Client: The site I care about includes a leucine at the very end of the target chain. The target is an ASCH domain-containing protein from an unclassified Bifidobacterium: MTNSHSESDDIASRQDDIVDLASLERDEYGFPGPMRDSLVEAILEGRKTRTTSLLVEYQHDREPLPQVGKLAVVVDSEDKPVCVTRLMEVTVCKISDITDEHARGEGEGYGDVAGWRKAHEQFWESDEFREEIGDPNFKINDDTEVVCERFSVVKRL

My starting minibinder has 87 residues: GLRRPYVRLVRIDGRPVRVVVPNYPDDEREKKVIDLAVEKIAEDLEGAIDKYHEFILEVDGRRFRIKGWVLEVEDKVYIWVYSIEEV

Predicted starting complex, target first:
């Protein structure tokens, strides 16, 4: 996975404040630096319209899956907002079911699932990611569940 | 894990505006800085829409830089606060 999504279960602290599921979330793609810069460029150029996370990330953080219609602000490596995206599709499937179309939509130059799979296994089995989910021995297998998202840019900042 | 963003609905000249603070501060002074920034934006909401805003605001003799955007997305207006730091 070449991006990381942050999502909140935030509830308004007062009764007269309305919690709206359509509020703007903050999305970070990859780690700051060359990785994030490349992913942000791909989003802004329309090459990246899909992203993939692991279901265990949501389970570890005790978060609900993102809902279709979610609006999010994408930030760059300097934490500056660059665009607003709208979530168009959310699918949970096995990593073995990822399609070439999804892999190409990641916008990282993958021509097919094989390249996509190799890069994402390397990312998800990295020390950094394993520490993030609290599992130093985490491994990907064909039954690993992924959350596949398709999004569109609705405003550029 | 995720931090819980803050979202508050306010009305400025009868228009609903969503104040969104993804990294909501624990410091009460920084919370007040957000309120002051919203007041500044409210002086001319129409002129503020779809623009970057940066203010240096004072609370209890201490100065803070606050950065944000006022955004209109799908007919809703948001004040998106992305940085508060003492200066």
């Amino acid at each position: 996975m070449t991006n990381s999504h942050s999502e909140s279960d935030d509830i308004a602290s007062r009764q007269d404040d309305i919690v709206d599921l359509a509020s703007l979330e903050r999305d970070e793609y990859g780690f700051p630096g060359p990785m994030r810069d490349s992913l942000v460029e791909a989003i802004l150029e329309g090459r990246k319209t899909r992203t993939t996370s692991l279901l265990v990330e949501y389970q570890h953080d005790r978060e609900p899956l993102p809902q279709v219609g979610k609006l999010a602000v994408v930030v760059d490596s300097e934490d500056k907002p660059v665009c607003v995206t709208r979530l168009m599709e959310v699918t949970v499937c096995k990593i073995s079911d990822i399609t070439d179309e999804h892999a190409r939509g990641e916008g990282e130059g993958y021509g097919d699932v094989a390249g996509w799979r190799k890069a994402h296994e390397q990312f998800w089995e990295s020390d950094e990611f394993r520490e993030e989910i609290g599992d130093p021995n985490f491994k990907i297998n064909d039954d690993t569940e992924v959350v596949c998202e398709r999004f569109s840019v609705v405003k550029r900042l | 894990g995720l931090r819980r963003p803050y979202v508050r609905l306010v009305r400025i000249d009868g228009r609903p505006v969503r104040v969104v603070v993804p990294n909501y501060p624990d410091d009460e002074r920084e919370k007040k800085v957000i309120d002051l920034a919203v007041e500044k934006i409210a002086e001319d909401l129409e002129g503020a829409i779809d623009k970057y805003h940066e203010f240096i605001l004072e609370v209890d003799g201490r100065r803070f830089r606050i950065k944000g955007w006022v955004l209109e997305v799908e007919d809703k207006v948001y004040i998106w606060v992305y940085s508060i730091e003492e200066v």

Consultant: That is target Leu157, and the binder's fourth strand rests Trp69 and Leu71 against it. All structures and outcomes here are computed, not measured. Edits are always to the binder, and each design is compared with the baseline, the best so far.

Client: Does Arg3 to Lys with Leu71 to Tyr gain or lose affinity?

Consultant: It loses a great deal of predicted affinity. Loop residue Arg3 has no stable target contact, while binder Leu71 touches target Leu157. Tyrosine may fit poorly there, but the design has no reliable bound pose to inspect.

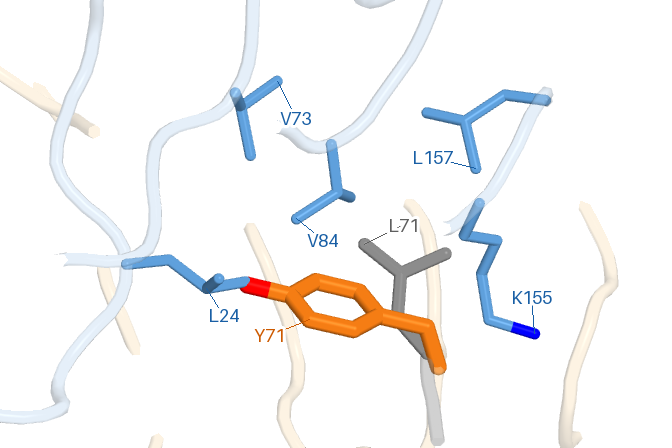
Leu71 to Tyr laid onto the baseline pose, with the old side chain gray, the new one orange, and target residues including Val84 and Leu157 blue. Throughout, dashed lines are the polar contacts of just the one model drawn; the text counts only contacts that most of the models share.

Client: Can I order Leu2 to Ile, Asp50 to Asn and Leu71 to Tyr without losing binding?

Consultant: No, predicted binding drops sharply, and no dependable pose emerges. Asparagine lacks the charge for the salt bridge from third-strand Asp50 to target Lys155, although the recurring tyrosine is equally suspect.

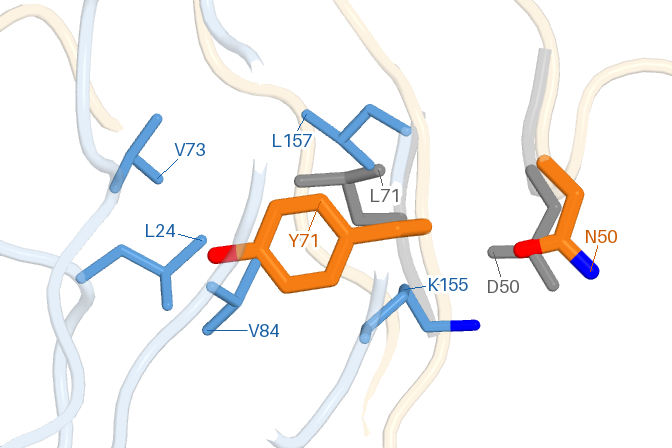
Leu71 to Tyr and Asp50 to Asn overlaid on the baseline pose, near target Lys155 and Leu157.

Client: Is Leu2 to Ile with Leu71 to Gln a gain or a loss?

Consultant: A large predicted loss, with the binder's placement uncertain. Loop residue Leu2 makes no lasting contact, so I infer that binder position 71 prefers leucine's nonpolar shape to either glutamine or tyrosine.

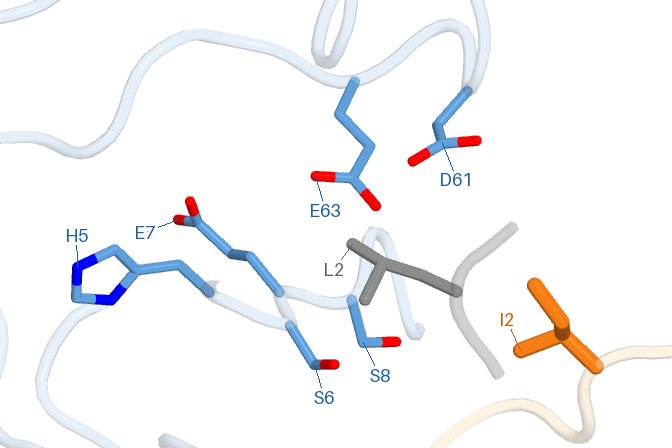
Leu2 to Ile overlaid on the baseline pose, with target His5, Glu7 and Asp61.

Client: Is Leu2 to Gln with Trp80 to Phe harmful or helpful to the complex?

Consultant: Helpful in the prediction, so this becomes the baseline. Position 2 stays out of the interface. On the fifth strand, Trp80 lies against target Leu24, Glu25, Arg26 and Val73; in a shifted pose, Phe80 meets target Leu24, Val73 and Pro81. The smaller ring may suit that nonpolar patch, though neither edit is tested alone.

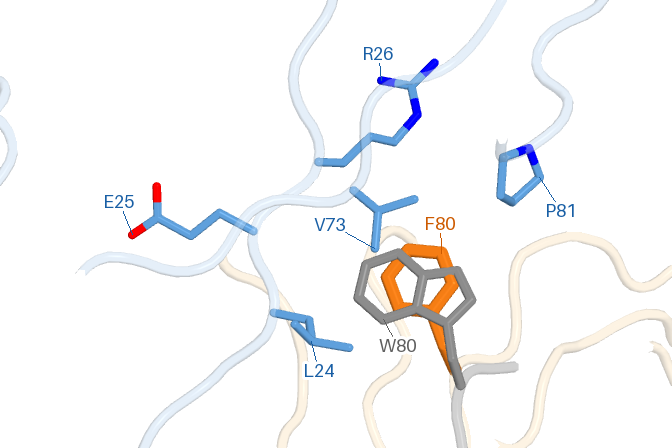
Trp80 to Phe among target Leu24, Glu25, Arg26, Val73 and Pro81.

Client: Would Pro5 to Ser, Leu9 to His and Val73 to Trp hurt how the binder sticks?

Consultant: Yes, they are predicted to hurt badly, leaving no trustworthy pose. Binder Pro5 and Leu9 only graze the target, but fourth-strand Val73 nestles against target Leu71, Val84 and Lys155. Tryptophan is plausibly too large for that space.

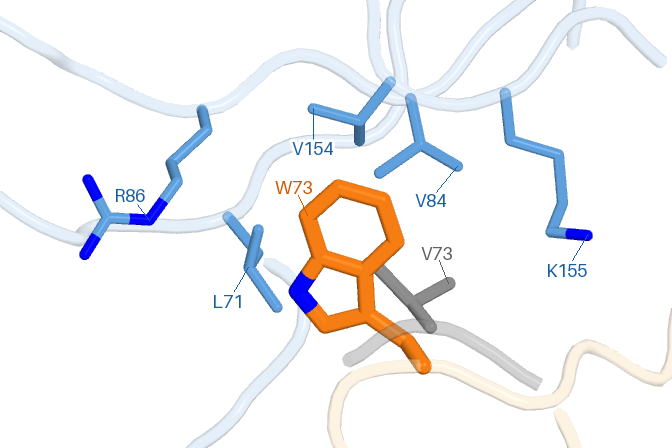
Binder Val73 to Trp overlaid on the baseline pose, beside target Leu71, Val84 and Lys155.

Client: Does Leu9 to Ile with Tyr82 to Val strengthen or weaken binding?

Consultant: It is predicted to weaken it greatly. The pose moves and first-strand Ile9 reaches target Leu21. However, fifth-strand Tyr82 covers target Lys80 and Pro81, whereas valine reaches only the proline. Losing the ring's broad surface may outweigh the new contact.

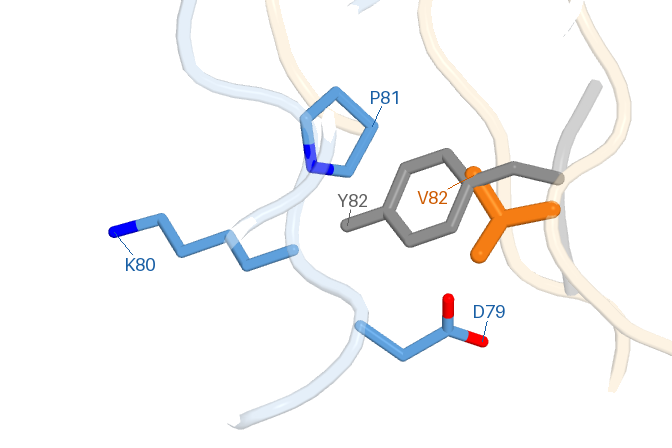
Tyr82 to Val beside target Asp79, Lys80 and Pro81.

Client: Tell me whether Arg8 to Phe with Glu74 to Trp gains or loses affinity.

Consultant: Its computed affinity falls steeply, and its pose is unresolved. Binder Arg8 has no regular partner on the target, but loop residue Glu74 touches target Leu71 and forms a salt bridge with target Arg86. Tryptophan cannot supply that charge, which may explain the fall.

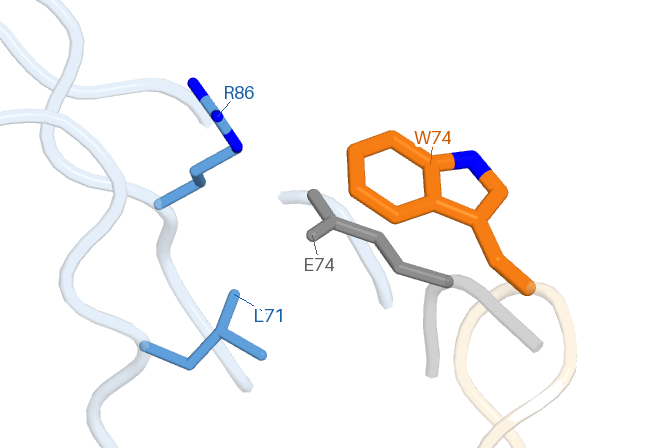
Glu74 to Trp overlaid on the baseline pose, near target Leu71 and Arg86.

Client: Can I order Arg8 to Asn with Trp69 to Ile without worrying about binding?

Consultant: Yes, predicted binding holds about steady, though the edits are not carried forward. Position 8 remains unengaged, and Ile69 keeps tryptophan's contacts with target Pro81 and Leu157, suggesting the large ring is dispensable. As the pose adjusts, binder Tyr52 meets target Lys80 and hydrogen-bonds to the backbone of target Pro81.

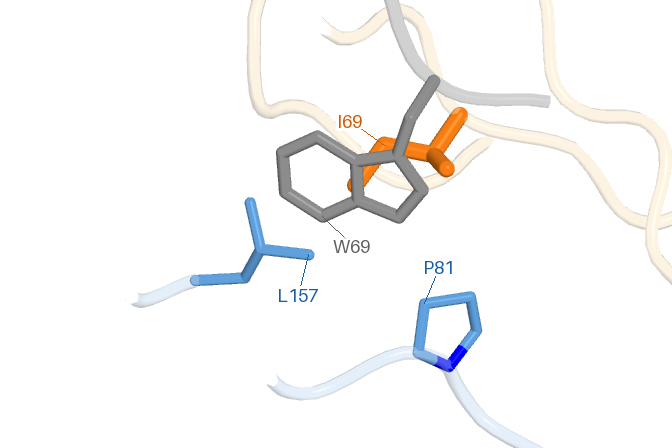
Trp69 to Ile against target Pro81 and Leu157.

Client: In your view, are Arg8 to Lys, Arg18 to Asn and Glu74 to Lys a gain or a loss?

Consultant: A heavy loss as modelled, with no credible pose. Binder Arg8 is outside the interface, and Arg18 merely brushes target Ala22. The likelier cause is Lys74, which puts a positive charge where glutamate pairs with target Arg86.

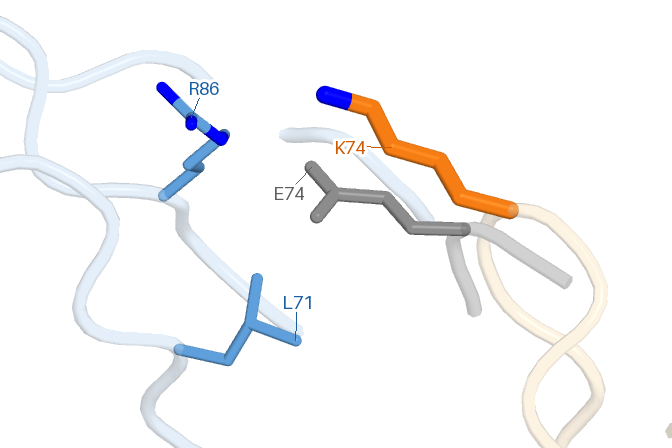
Glu74 to Lys overlaid on the baseline pose, near target Leu71 and Arg86.

Client: Are Val7 to Ile, Pro22 to Phe and Glu72 to Gln harmful or helpful?

Consultant: Very harmful, the prediction says. In an altered pose, first-strand position 7 trades target Leu21 for Ser23, and loop position 22 keeps target Arg26 while adding target Val73. Binder Gln72 retains the backbone hydrogen bond to target Lys155. These contacts don't explain the loss.

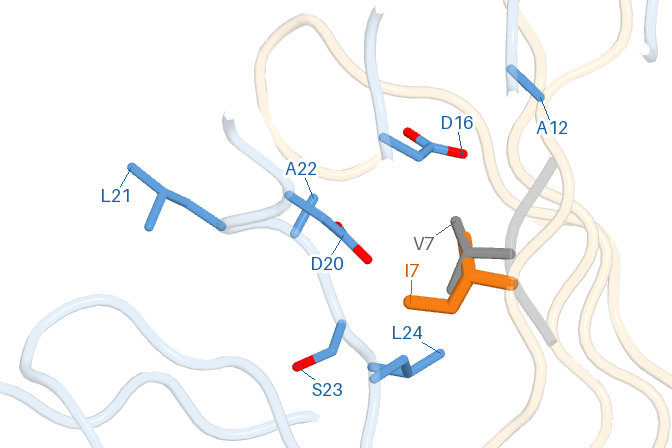
Val7 to Ile near target Asp20, Leu21 and Ser23.

Client: Would Pro5 to Arg, Asn23 to Glu and Trp69 to Val hurt binding?

Consultant: No, they are expected to help, and this becomes the baseline. In the binder's loops, Pro5 only skims target Ser23 and Asn23 has no steady partner. Now Arg5 hydrogen-bonds to the backbone of target Leu21 and Leu24, and Glu23 forms a salt bridge with target Arg26. Val69 still touches target Pro81 and Leu157.

The pose also shifts, pairing binder Arg18 with target Asp20 and bringing binder Tyr52 to target Lys80 and the Pro81 backbone. The added polar links plausibly help, but no single edit can take the credit.

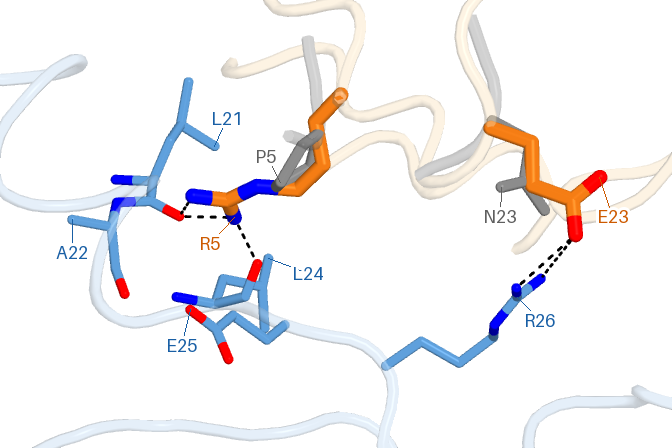
Pro5 to Arg and Asn23 to Glu near target Leu21, Leu24 and Arg26, with the old binder laid onto the new pose.

Client: Do Arg11 to Gln, Arg18 to Gly and Lys76 to Pro strengthen or weaken binding?

Consultant: They are predicted to weaken it. Position 11 has no stable contact either way, but strand residues Arg18 and Lys76 both give up salt bridges to target Asp20. The binder moves, and its Pro22 and Glu23 leave target Arg26. New contacts with target Leu157 and Val73 apparently cannot compensate.

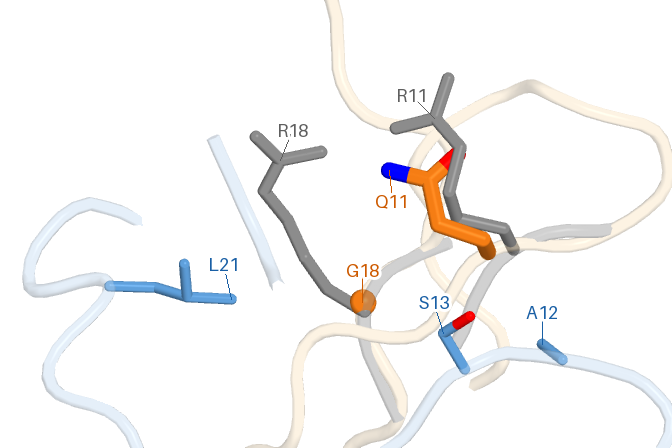
Arg11 to Gln and Arg18 to Gly with target Ala12, Ser13 and Leu21, the old binder laid onto the new pose.

Client: Do Glu23 to Val, Glu74 to Gly and Tyr82 to Glu gain or lose affinity?

Consultant: Predicted affinity plunges, and no convincing pose remains. The edits remove the acidic partners of target Arg26 and Arg86, along with the ring covering target Lys80 and Pro81. Any of those losses could matter.

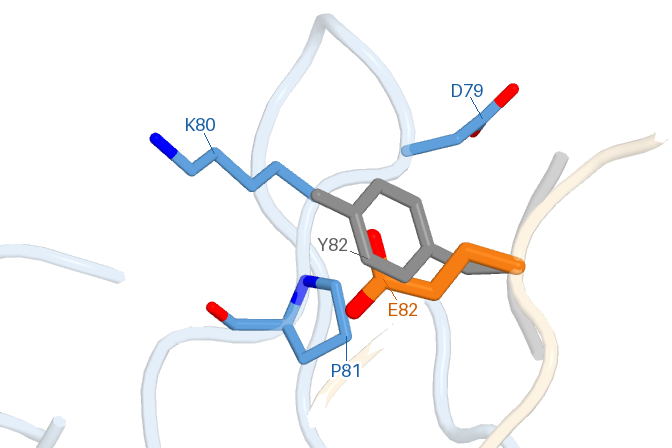
Tyr82 to Glu overlaid on the baseline pose, beside target Asp79, Lys80 and Pro81.

Client: Can I order Glu72 to Asp, Val73 to Ile and Glu85 to Lys without losing binding?

Consultant: Yes, binding is expected to stay about level, and the baseline stands. Despite some movement, Asp72 keeps the hydrogen bond to target Lys155, as suits a backbone interaction. Ile73, branched like valine and only slightly larger, still meets target Leu71, Val84 and Lys155. Binder position 85 remains uninvolved.

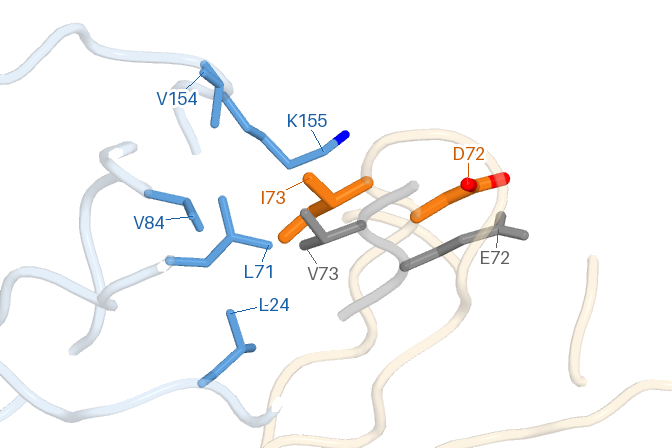
Binder Val73 to Ile and Glu72 to Asp near target Leu71, Val84 and Lys155.

Client: Would you call Arg5 to Lys, Val20 to Arg and Glu74 to Gln a gain or a loss?

Consultant: A large computed loss. Lys5 exchanges arginine's hydrogen bonds for a salt bridge to target Glu25. Second-strand position 20 leaves target Leu21 to hydrogen-bond with the Leu24 backbone. Gln74 touches target Leu71 but lacks the bridge to target Arg86, and the repositioned binder's Pro22 and Glu23 lose target Arg26. Releasing both target arginines may be the cost.

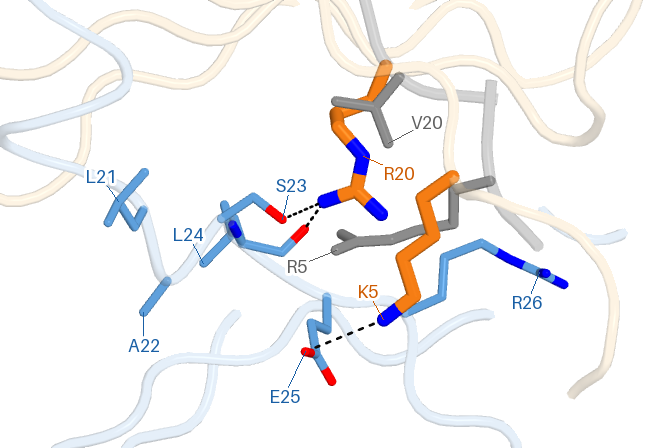
Arg5 to Lys and Val20 to Arg near target Leu21, Leu24 and Glu25.

Client: Is Arg18 to Thr with Val73 to Ile harmful or helpful?

Consultant: Roughly neutral in the prediction, so the baseline stays. With a change of pose, Thr18 touches target Leu21 instead of bridging to Asp20, and Ile73 keeps target Leu71 and Val84 but not Lys155. Binder Arg18's salt bridge therefore looks replaceable.

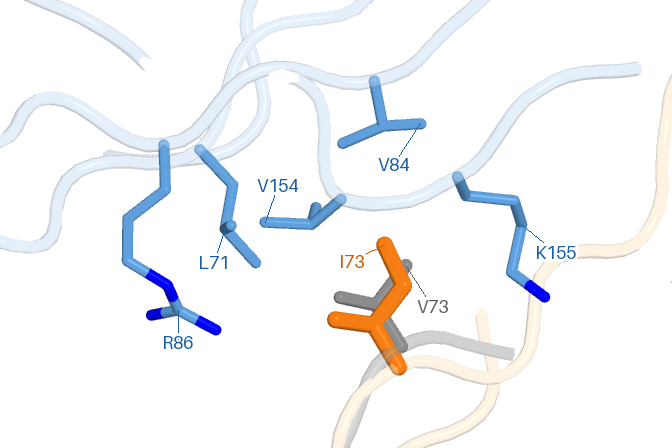
Binder Val73 to Ile among target Leu71, Val84 and Lys155.

Client: Does Tyr52 to Ser with Lys76 to Arg strengthen or weaken binding?

Consultant: It is predicted to weaken it. Third-strand Tyr52 lies against target Lys80 and Leu157 and hydrogen-bonds to the Pro81 backbone, whereas the short serine scarcely reaches Lys80. Arg76 keeps its charge yet loses target Asp20. The pose changes too, costing binder Asp50 its packing against target Lys155, and binder Val69 its contact with target Leu157. Either edit could be responsible.

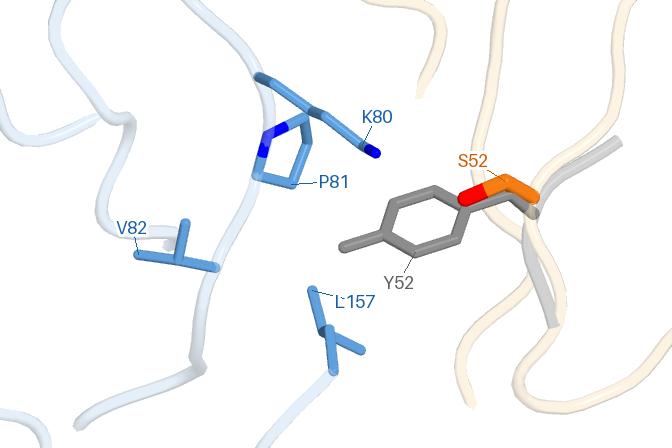
Tyr52 to Ser beside target Lys80, Pro81 and Leu157.

Client: Which design is best overall?

Consultant: The one carrying Leu2 to Gln, Trp80 to Phe, Pro5 to Arg, Asn23 to Glu and Trp69 to Val. Its modelled interface is confident, and its predicted binding is far better than the start's: GQRRRYVRLVRIDGRPVRVVVPEYPDDEREKKVIDLAVEKIAEDLEGAIDKYHEFILEVDGRRFRIKGVVLEVEDKVYIFVYSIEEV

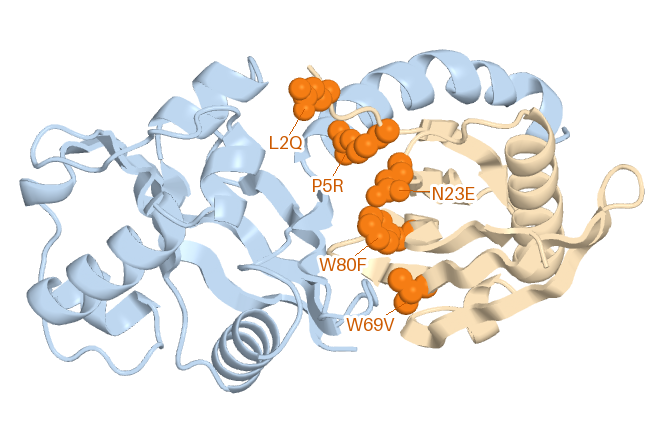
The final complex, with the target pale blue, the binder pale orange and side chains that differ from the start as orange spheres.

Client: What does this target want from a binder?

Consultant: The predictions favor a nonpolar centre with polar links around it, though the edits come in groups, so each preference is an inference. On the binder's fourth strand, they favor leucine at 71 against target Val84 and Leu157, valine or isoleucine at 73, and a hydrophobic residue at 69, which can be small. Position 72 contributes a backbone hydrogen bond. Aromatic rings at binder positions 52, 80 and 82 surround target Pro81.

Around that centre, they favor binder Glu74 for target Arg86, Glu23 for target Arg26, Asp50 for target Lys155, Lys76 for target Asp20, and Arg5 for the target backbone at Leu21 and Leu24. They argue against tyrosine or glutamine at binder position 71, tryptophan at 73, removing the rings at 52 or 82, and giving up the negative charge at 74.